The target is the outer membrane lipoprotein carrier protein LolA from Granulicella.

Target sequence: MKKLFTTALALALTSTALHAQAPSPQLTDVLHQLDTASSKFHNVQSDVSYDNYTRVVRDHSIETGTIYVERSGKGQQMGAVFFNSTPDGKPTKSPAKILVYDGSTLQMYSPGTNQDDVFKAGANQAKYESFLTLGSGGSGSDLAKAWTITYDRNEPLSDGTKQVNTAKLILVSKDPGVRDMLTRVTIWVDPQRGISLKQLFEQPNGDSRTTTYSNIRLNEHIDTKPYEISKKAQHIPH

Starting minibinder, 80 residues: MSKEVEEMFKKLLKAADEAYKGYAEDPFAVFFAFDPEKKFKKIFKHFKKAGITSEEVLEVMKKNGIPEEVYYLIKEAEKS

Structure prediction before any mutation:
């Protein structure tokens, strides 16, 4: 009796899911605008702020710095530099951490210990690049290949110089391995520039990271000197 | 250690172990999405604020089958 009832319920849910899969007109429009913006994309650079929330201790830690993402013949490349804060909240003169991804290898450099942890993407290159293109020149069609996407609402956000009417999109990865690490990703995208102003990454345990981008510059010269790793660094392969 | 403190402590250690296992499996994806070193540092800071000794941490880890390597990685991350 209970097994038959459970089976009938599962069939009913399957039928409902088929009707719920139609994309909204708003989502279709945003994804088409991202396709157009992606065709013009070469690079983006900005200020960045991470708000890392750890639910079990209900504690936030803030990281601030700068980031760039650049499309090249080798795929997507990135650099990020983060700074410690002084007691008055200003960034320190020396960086706390530098990340560089050259299209195949991630370097995670800690100037304080002079250690450069080196990771090869290997078979995971496509997965890592899907994270790099979340609201950084990724096309709407490529997003839809990797993510199940729901349009939520428009939401005005500042980019540091003006208010932007962002599209808030809710993303669930189609890859089970990614879903084990991230239950949901929310992005607040500027459809005309094809970039995110804000992202929320949520883990199954309730941990999260909110990322805010500001002072955004598209397709301009990138000064890479702030992202240089010491020639004397101790390179630690992984 | 009281029963309530021990139960909270088990939850904190489980959260640290899960973060470590995710980091060990795919450090690039975990680090890019989350910084596990900062997460470990926060958890260990709260142990110290609660007055939990290093010996108490290790004893509860042993009871719950959590490798001592996780504890030493947390302590090392605290130094940075």
């Amino acid at each position: 009796m209970k097994k038959l009832f459970t089976t009938a319920l599962a069939l009913a849910l399957t039928s409902t899911a088929l009707h719920a899969q139609a994309p909204s007109p708003q989502l279709t429009d945003v994804l088409h605008q991202l396709d157009t913006a992606s065709s013009k994309f070469h690079n983006v650079q900005s200020d960045v702020s991470y708000d890392n929330y750890t639910r079990v201790v209900r504690d936030h830690s803030i990281e601030t710095g700068t980031i760039y993402v650049e499309r090249s013949g080798k795929g997507q490349q990135m650099g990020a530099v983060f700074f410690n804060s002084t007691p008055d909240g200003k960034p320190t003169k020396s960086p706390a951490k530098i990340l560089v991804y050259d299209g195949s290898t991630l370097q995670m450099y800690s100037p304080g210990t002079n250690q450069d942890d080196v990771f090869k993407a290997g078979a995971n290159q496509a997965k890592y690049e899907s994270f790099l293109t979340l609201g950084s020149g990724g096309s709407g069609s490529d997003l839809a290949k990797a993510w199940t996407i729901t349009y939520d609402r428009n939401e005005p956000l500042s980019d540091g110089t003006k208010q932007v009417n962002t599209a808030k999109l809710i993303l669930v990865s189609k890859d089970p391995g990614v879903r084990d690490m991230l239950t949901r990703v929310t992005i607040w995208v500027d459809p005309q520039r094809g970039i995110s102003l804000k992202q929320l990454f949520e883990q199954p345990n309730g941990d999260s990271r909110t990322t805010t981008y500001s002072n955004i510059r598209l397709n301009e010269h990138i000064d890479t000197k702030p992202y240089e790793i010491s020639k004397k660094a101790q390179h630690i392969p992984h | 250690m009281s029963k309530e403190v021990e139960e909270m402590f088990k939850k904190l250690l489980k959260a640290a172990d899960e973060a470590y296992k995710g980091y060990a499996e795919d450090p690039f994806a975990v680090f890019f999405a989350f910084d596990p070193e900062k997460k470990f540092k926060k958890i260990f800071k709260h142990f110290k604020k609660a007055g939990i000794t290093s010996e108490e941490v290790l004893e509860v880890m042993k009871k719950n089958g959590i490798p001592e390597e996780v504890y030493y990685l947390i302590k090392e991350a605290e130094k940075s």

All structures and binding effects here are computed rather than measured, and may be mistaken.

The first variant changes binder Phe32 to Glu. In helix 2, the phenylalanine rests against target Phe131 while its backbone hydrogen-bonds to target Arg209. Set against the parent sequence, meaning the best design so far, the variant comes out behind in predicted affinity and is dropped. No reliable pose emerges, but a carboxylate is probably a poor substitute for a ring on this nonpolar surface.

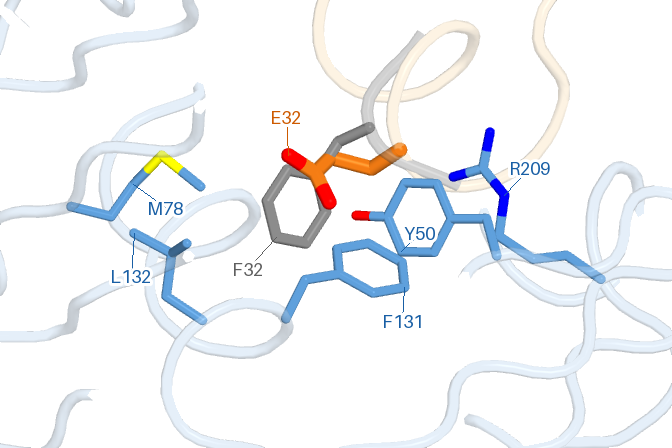
Binder Phe32 to Glu, with the old side chain in gray, the new one in orange, and target residues including Phe131 and Arg209 in blue. Here and below, any dashes link polar atoms that lie close in one sampled model; some don't hold up in repeat predictions, and the text doesn't count them.

The next variant combines Asp35 to Gln with Lys39 to Gln. Binder Asp35, in a loop, forms a salt bridge with target Lys97 near the like-charged Glu63; binder Lys39, in helix 3, pairs with target Asp207 and hydrogen-bonds to Gln203. Predicted affinity decreases relative to the parent sequence. The binding mode is uncertain. Neutral glutamines cannot keep either salt bridge, a plausible cost that cannot be assigned to one mutation.

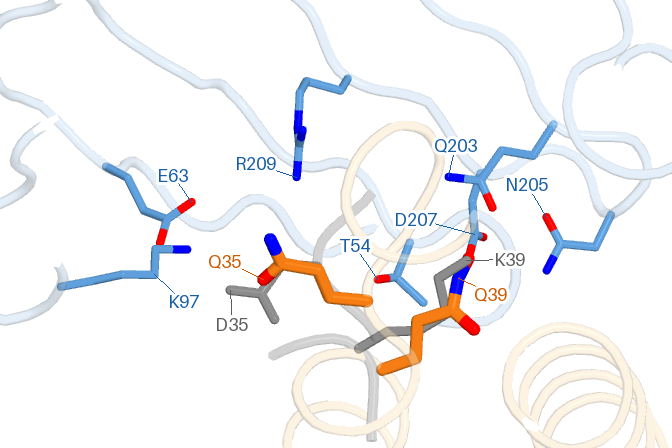
Binder Asp35 to Gln and Lys39 to Gln, with target Glu63, Lys97, Gln203 and Asp207.

Phe28 to Tyr comes together with Lys38 to Asn. Binder Phe28 lies among target Tyr101, Leu106 and Tyr128, and binder Lys38 leans on target Glu63. When introduced into this binder, the pair has little effect on predicted binding and is not kept. Tyr28 retains the ring's partners and adds target Phe119, Lys120 and Ala121, while Asn38 touches target Asn52 and hydrogen-bonds to Ser61. Binder Ala29, Phe31 and Phe32 also gain aromatic neighbours, so the contacts alone do not explain the tie.

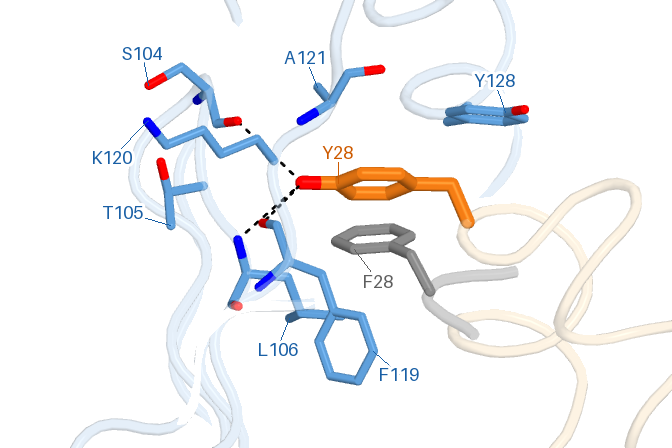
Binder Phe28 to Tyr, with target Leu106, Phe119, Lys120, Ala121 and Tyr128.

His46 to Leu alters a helix 3 residue that sits against target Val57. As modelled, the mutation is a loss for binding. The leucine cannot be placed with confidence. It might seem a natural partner for valine, so the result suggests that histidine's flat shape or polarity also matters.

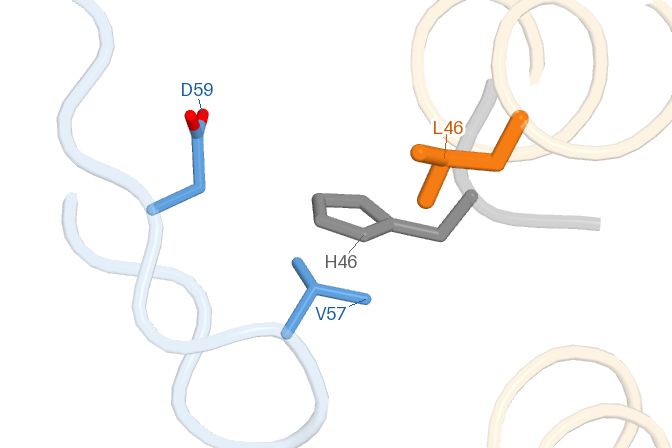
Binder His46 to Leu, with target Val57 and Asp59.

Lys39 to His replaces the binder's link to target Gln203 and Asp207, leaving binder Asp35 intact. If the binder undergoes this mutation, its complex with the target is expected to form less readily. The geometry is unresolved, but histidine is shorter and mostly neutral, and probably cannot stand in for lysine opposite Asp207.

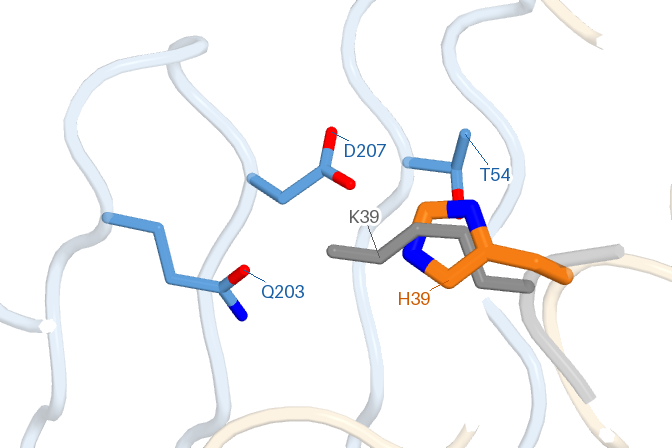
Binder Lys39 to His, with target Thr54, Gln203 and Asp207.

His46 to Arg puts a long, positive side chain where the binder's histidine meets target Val57. The variant's computed affinity comes out behind that of the parent sequence. Its contacts are uncertain, though a flexible, charged group may fit beside the valine less well than a compact ring.

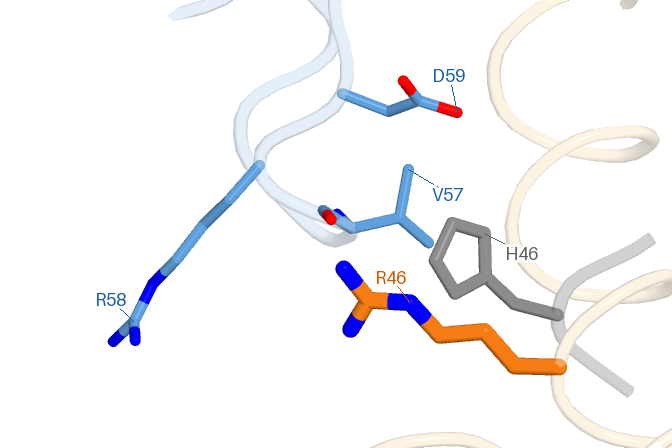
Binder His46 to Arg, laid onto the earlier design's pose, with target Val57, Arg58 and Asp59.

Leu12 to Ile changes a helix 1 residue in contact with target Val56. Predicted affinity roughly matches that of the parent sequence, which stays in place. Ile12 still reaches Val56, although binder Ala15 no longer does. This contact appears to tolerate either branching pattern in a nonpolar side chain of the same size.

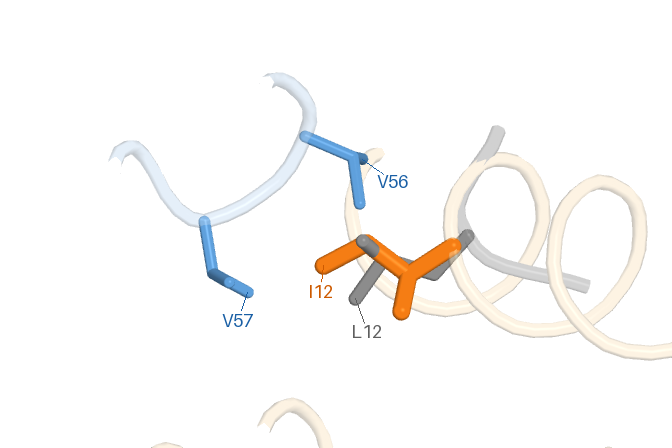
Binder Leu12 to Ile, with target Val56 and Val57.

Phe31 to Asp replaces a helix 2 ring that only grazes target Leu99 and Arg209. In this binder, the mutation is predicted to impair binding. There is no dependable model of the complex, and such light contacts explain little. Aspartate may destabilize the helix or bring charge too close to a nonpolar surface.

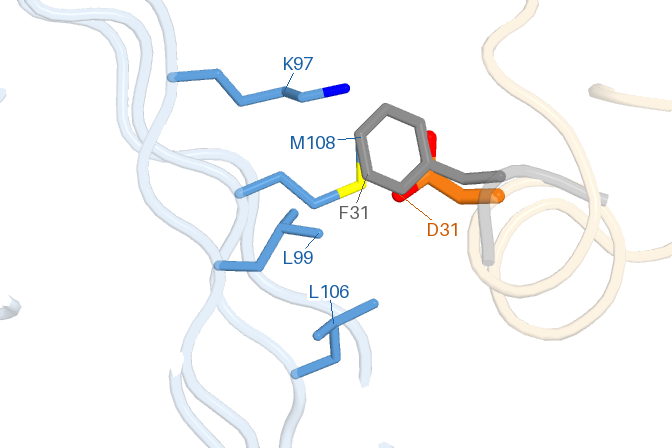
Binder Phe31 to Asp, with target Lys97, Leu99, Leu106 and Met108.

Lys42 to Tyr falls in helix 3. The lysine lies along target Val57, Asp59 and Ser61, hydrogen-bonding to Thr54, Ser61 and the backbones of Asn52 and Asp59. The prediction makes this a loss for binding. No clear pose results; a broad, rigid ring may be unable to follow the target's surface as a slender, flexible chain does.

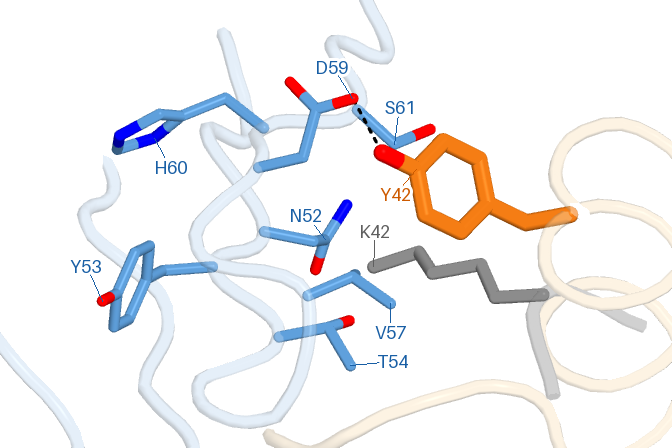
Binder Lys42 to Tyr, with target Asn52, Thr54, Val57, Asp59 and Ser61.

Ile43 to Pro changes the neighbouring binder residue, which brushes target Val56 and Val57. With this mutation, the complex is expected to form less readily. Its arrangement is in doubt. Proline lacks the backbone amide hydrogen that a helix relies on, so distortion of helix 3 is a likely cause.

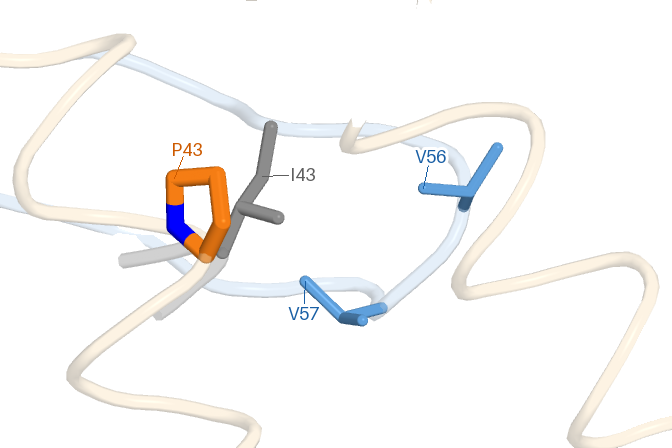
Binder Ile43 to Pro, with target Val56 and Val57.

His46 to Met offers target Val57 a flexible, nonpolar partner in place of the binder's ring. Set against the parent sequence, it comes out behind in modelled affinity. The methionine's position is not established. With leucine and arginine also trailing, histidine's combination of a compact ring and hydrogen-bonding groups seems hard to replace.

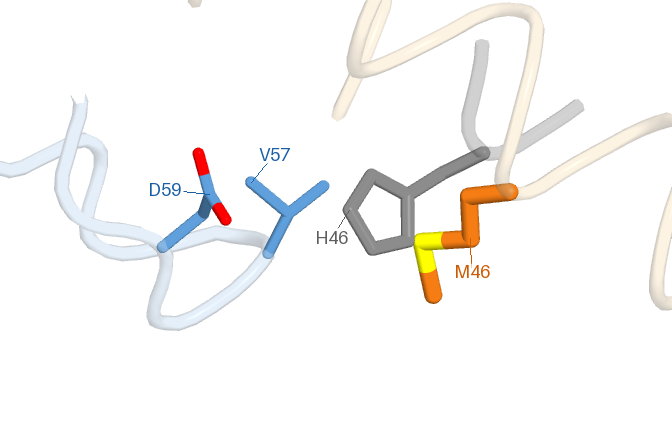
Binder His46 to Met, with target Val57 and Asp59.

Ala29 to Val is paired with Ile43 to Trp. Binder Ala29, in helix 2, touches target Met181, while binder Ile43 has only marginal contact with target Val56 and Val57. Computed affinity decreases, and the starting design remains the parent sequence. The variant has no trustworthy pose. Both mutations add bulk and could crowd the interface, but their effects cannot be separated.

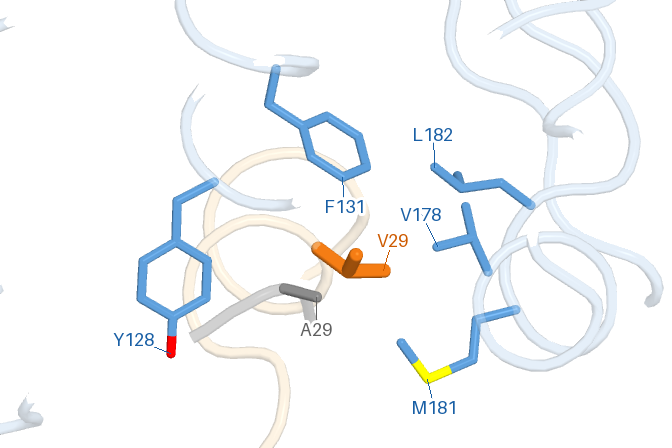
Binder Ala29 to Val, with target Tyr128, Phe131, Met181 and Leu182.

Lys11 to Glu reverses the charge of a helix 1 residue that scarcely reaches target Val56. When introduced into this binder, it greatly improves predicted binding, and the variant becomes the parent sequence. Glu11 settles against Val56 and hydrogen-bonds to target Asn205, and binder Met8 now meets target Val57. These gains may outweigh the nearby negative charge of target Asp207 and several losses: binder Leu12 and Ala15 leave Val56, and binder Lys39 gives up its hydrogen bond to target Gln203.

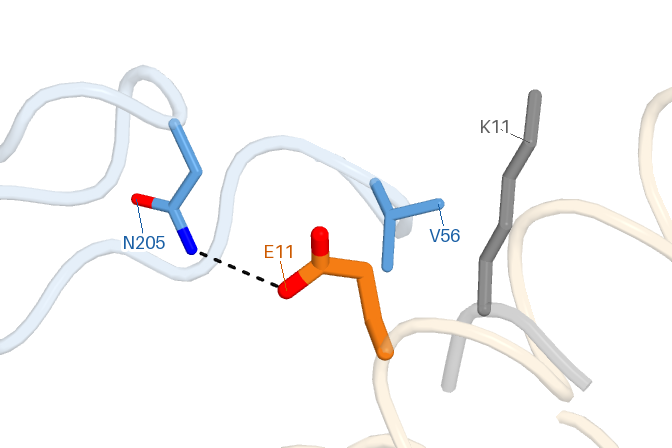
Binder Lys11 to Glu, with the old binder laid onto the new pose beside target Val56 and Asn205.

On the Glu11 background, Pro27 to Val accompanies Lys42 to Met. Binder Pro27, in a loop, rests on target Phe119. Binder Lys42 runs along target Thr54, Val57, Asp59, His60 and Ser61, hydrogen-bonding to Thr54, Ser61 and the Asn52 backbone. As modelled, the pair is a gain for binding, and both mutations are carried forward.

Met42 keeps the lysine's packing without its hydrogen bonds, suggesting that a slender shape matters more here than charge. Val27 only skims target Tyr128 in this model. Elsewhere, binder Ala33, Phe34 and Lys39 gain packing against target Phe201, Met181 and Asp207, respectively, while binder Asp26 loses target Tyr128 and binder Ala29 loses Met181. Either mutation, or both, could account for the improvement.

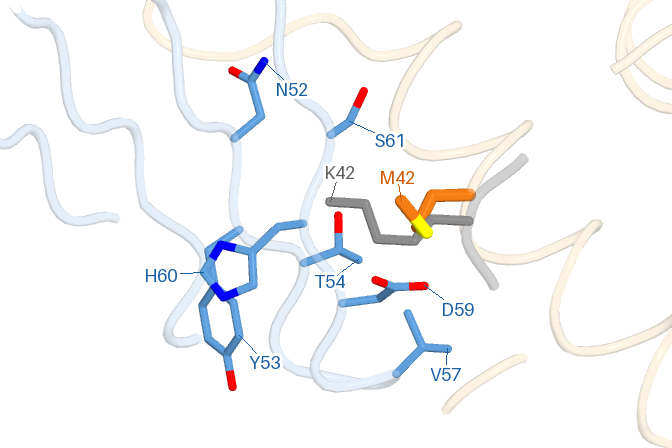
Binder Lys42 to Met, with target Thr54, Val57, Asp59, His60 and Ser61.

Ala24 to Tyr enlarges a helix 1 residue in faint contact with target Phe119 and Tyr128. If the parent sequence undergoes this mutation, the complex is predicted to form more readily, so Tyr24 is kept. The tyrosine makes no consistent contact with the target, and its effect may be indirect. Binder Phe32 shifts from target Met78 to Tyr128 and Phe131, and binder Lys38 gains a hydrogen bond to target Asn84.

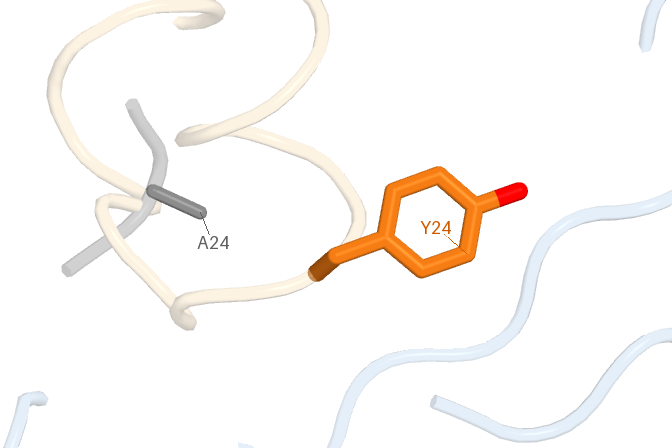
Binder Ala24 to Tyr, with the old binder laid onto the new pose and no target residue close enough to be drawn.

The best design overall carries Lys11 to Glu, Ala24 to Tyr, Pro27 to Val and Lys42 to Met. Its predicted binding is far better than that of the starting design, and its interface is modelled with confidence.

Final sequence: MSKEVEEMFKELLKAADEAYKGYYEDVFAVFFAFDPEKKFKMIFKHFKKAGITSEEVLEVMKKNGIPEEVYYLIKEAEKS

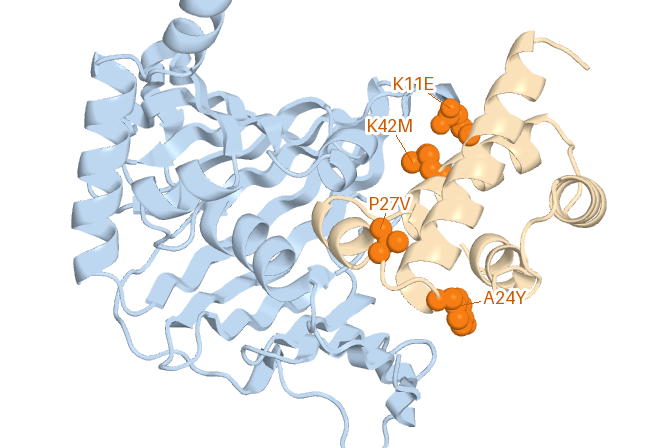
The whole final complex, with the target in pale blue, the binder in pale orange and side chains that differ from the start as orange spheres.

Against this target, the predictions favor a nonpolar stretch in and around binder helix 2. In the final model, binder Phe28 meets target Leu106, Phe119 and Tyr128; binder Phe31 meets target Met108; and binder Phe32 meets target Tyr128, Phe131 and Leu132. Binder Ala29, Val30, Ala33 and Phe34 extend this surface over target Phe131, Met181, Leu182 and Phe201. Tyrosine is preferred to alanine at nearby binder position 24, despite having no steady target partner.

Around that stretch, the predictions favor specific polar pairings: binder Glu11 with target Asn205, binder Lys39 with target Asp207 and, less certainly, binder Asp35 with target Lys97. Along target Thr54 to Ser61, they favor a long, unbranched side chain at binder position 42, with methionine tested only alongside Val27. They also favor histidine at position 46, which in the final model touches target Val57 and hydrogen-bonds to Asp59. They disfavor acids at binder positions 31 and 32, loss of the positive charge at 39, tyrosine at 42, proline at 43, and added bulk at 29 and 43 together.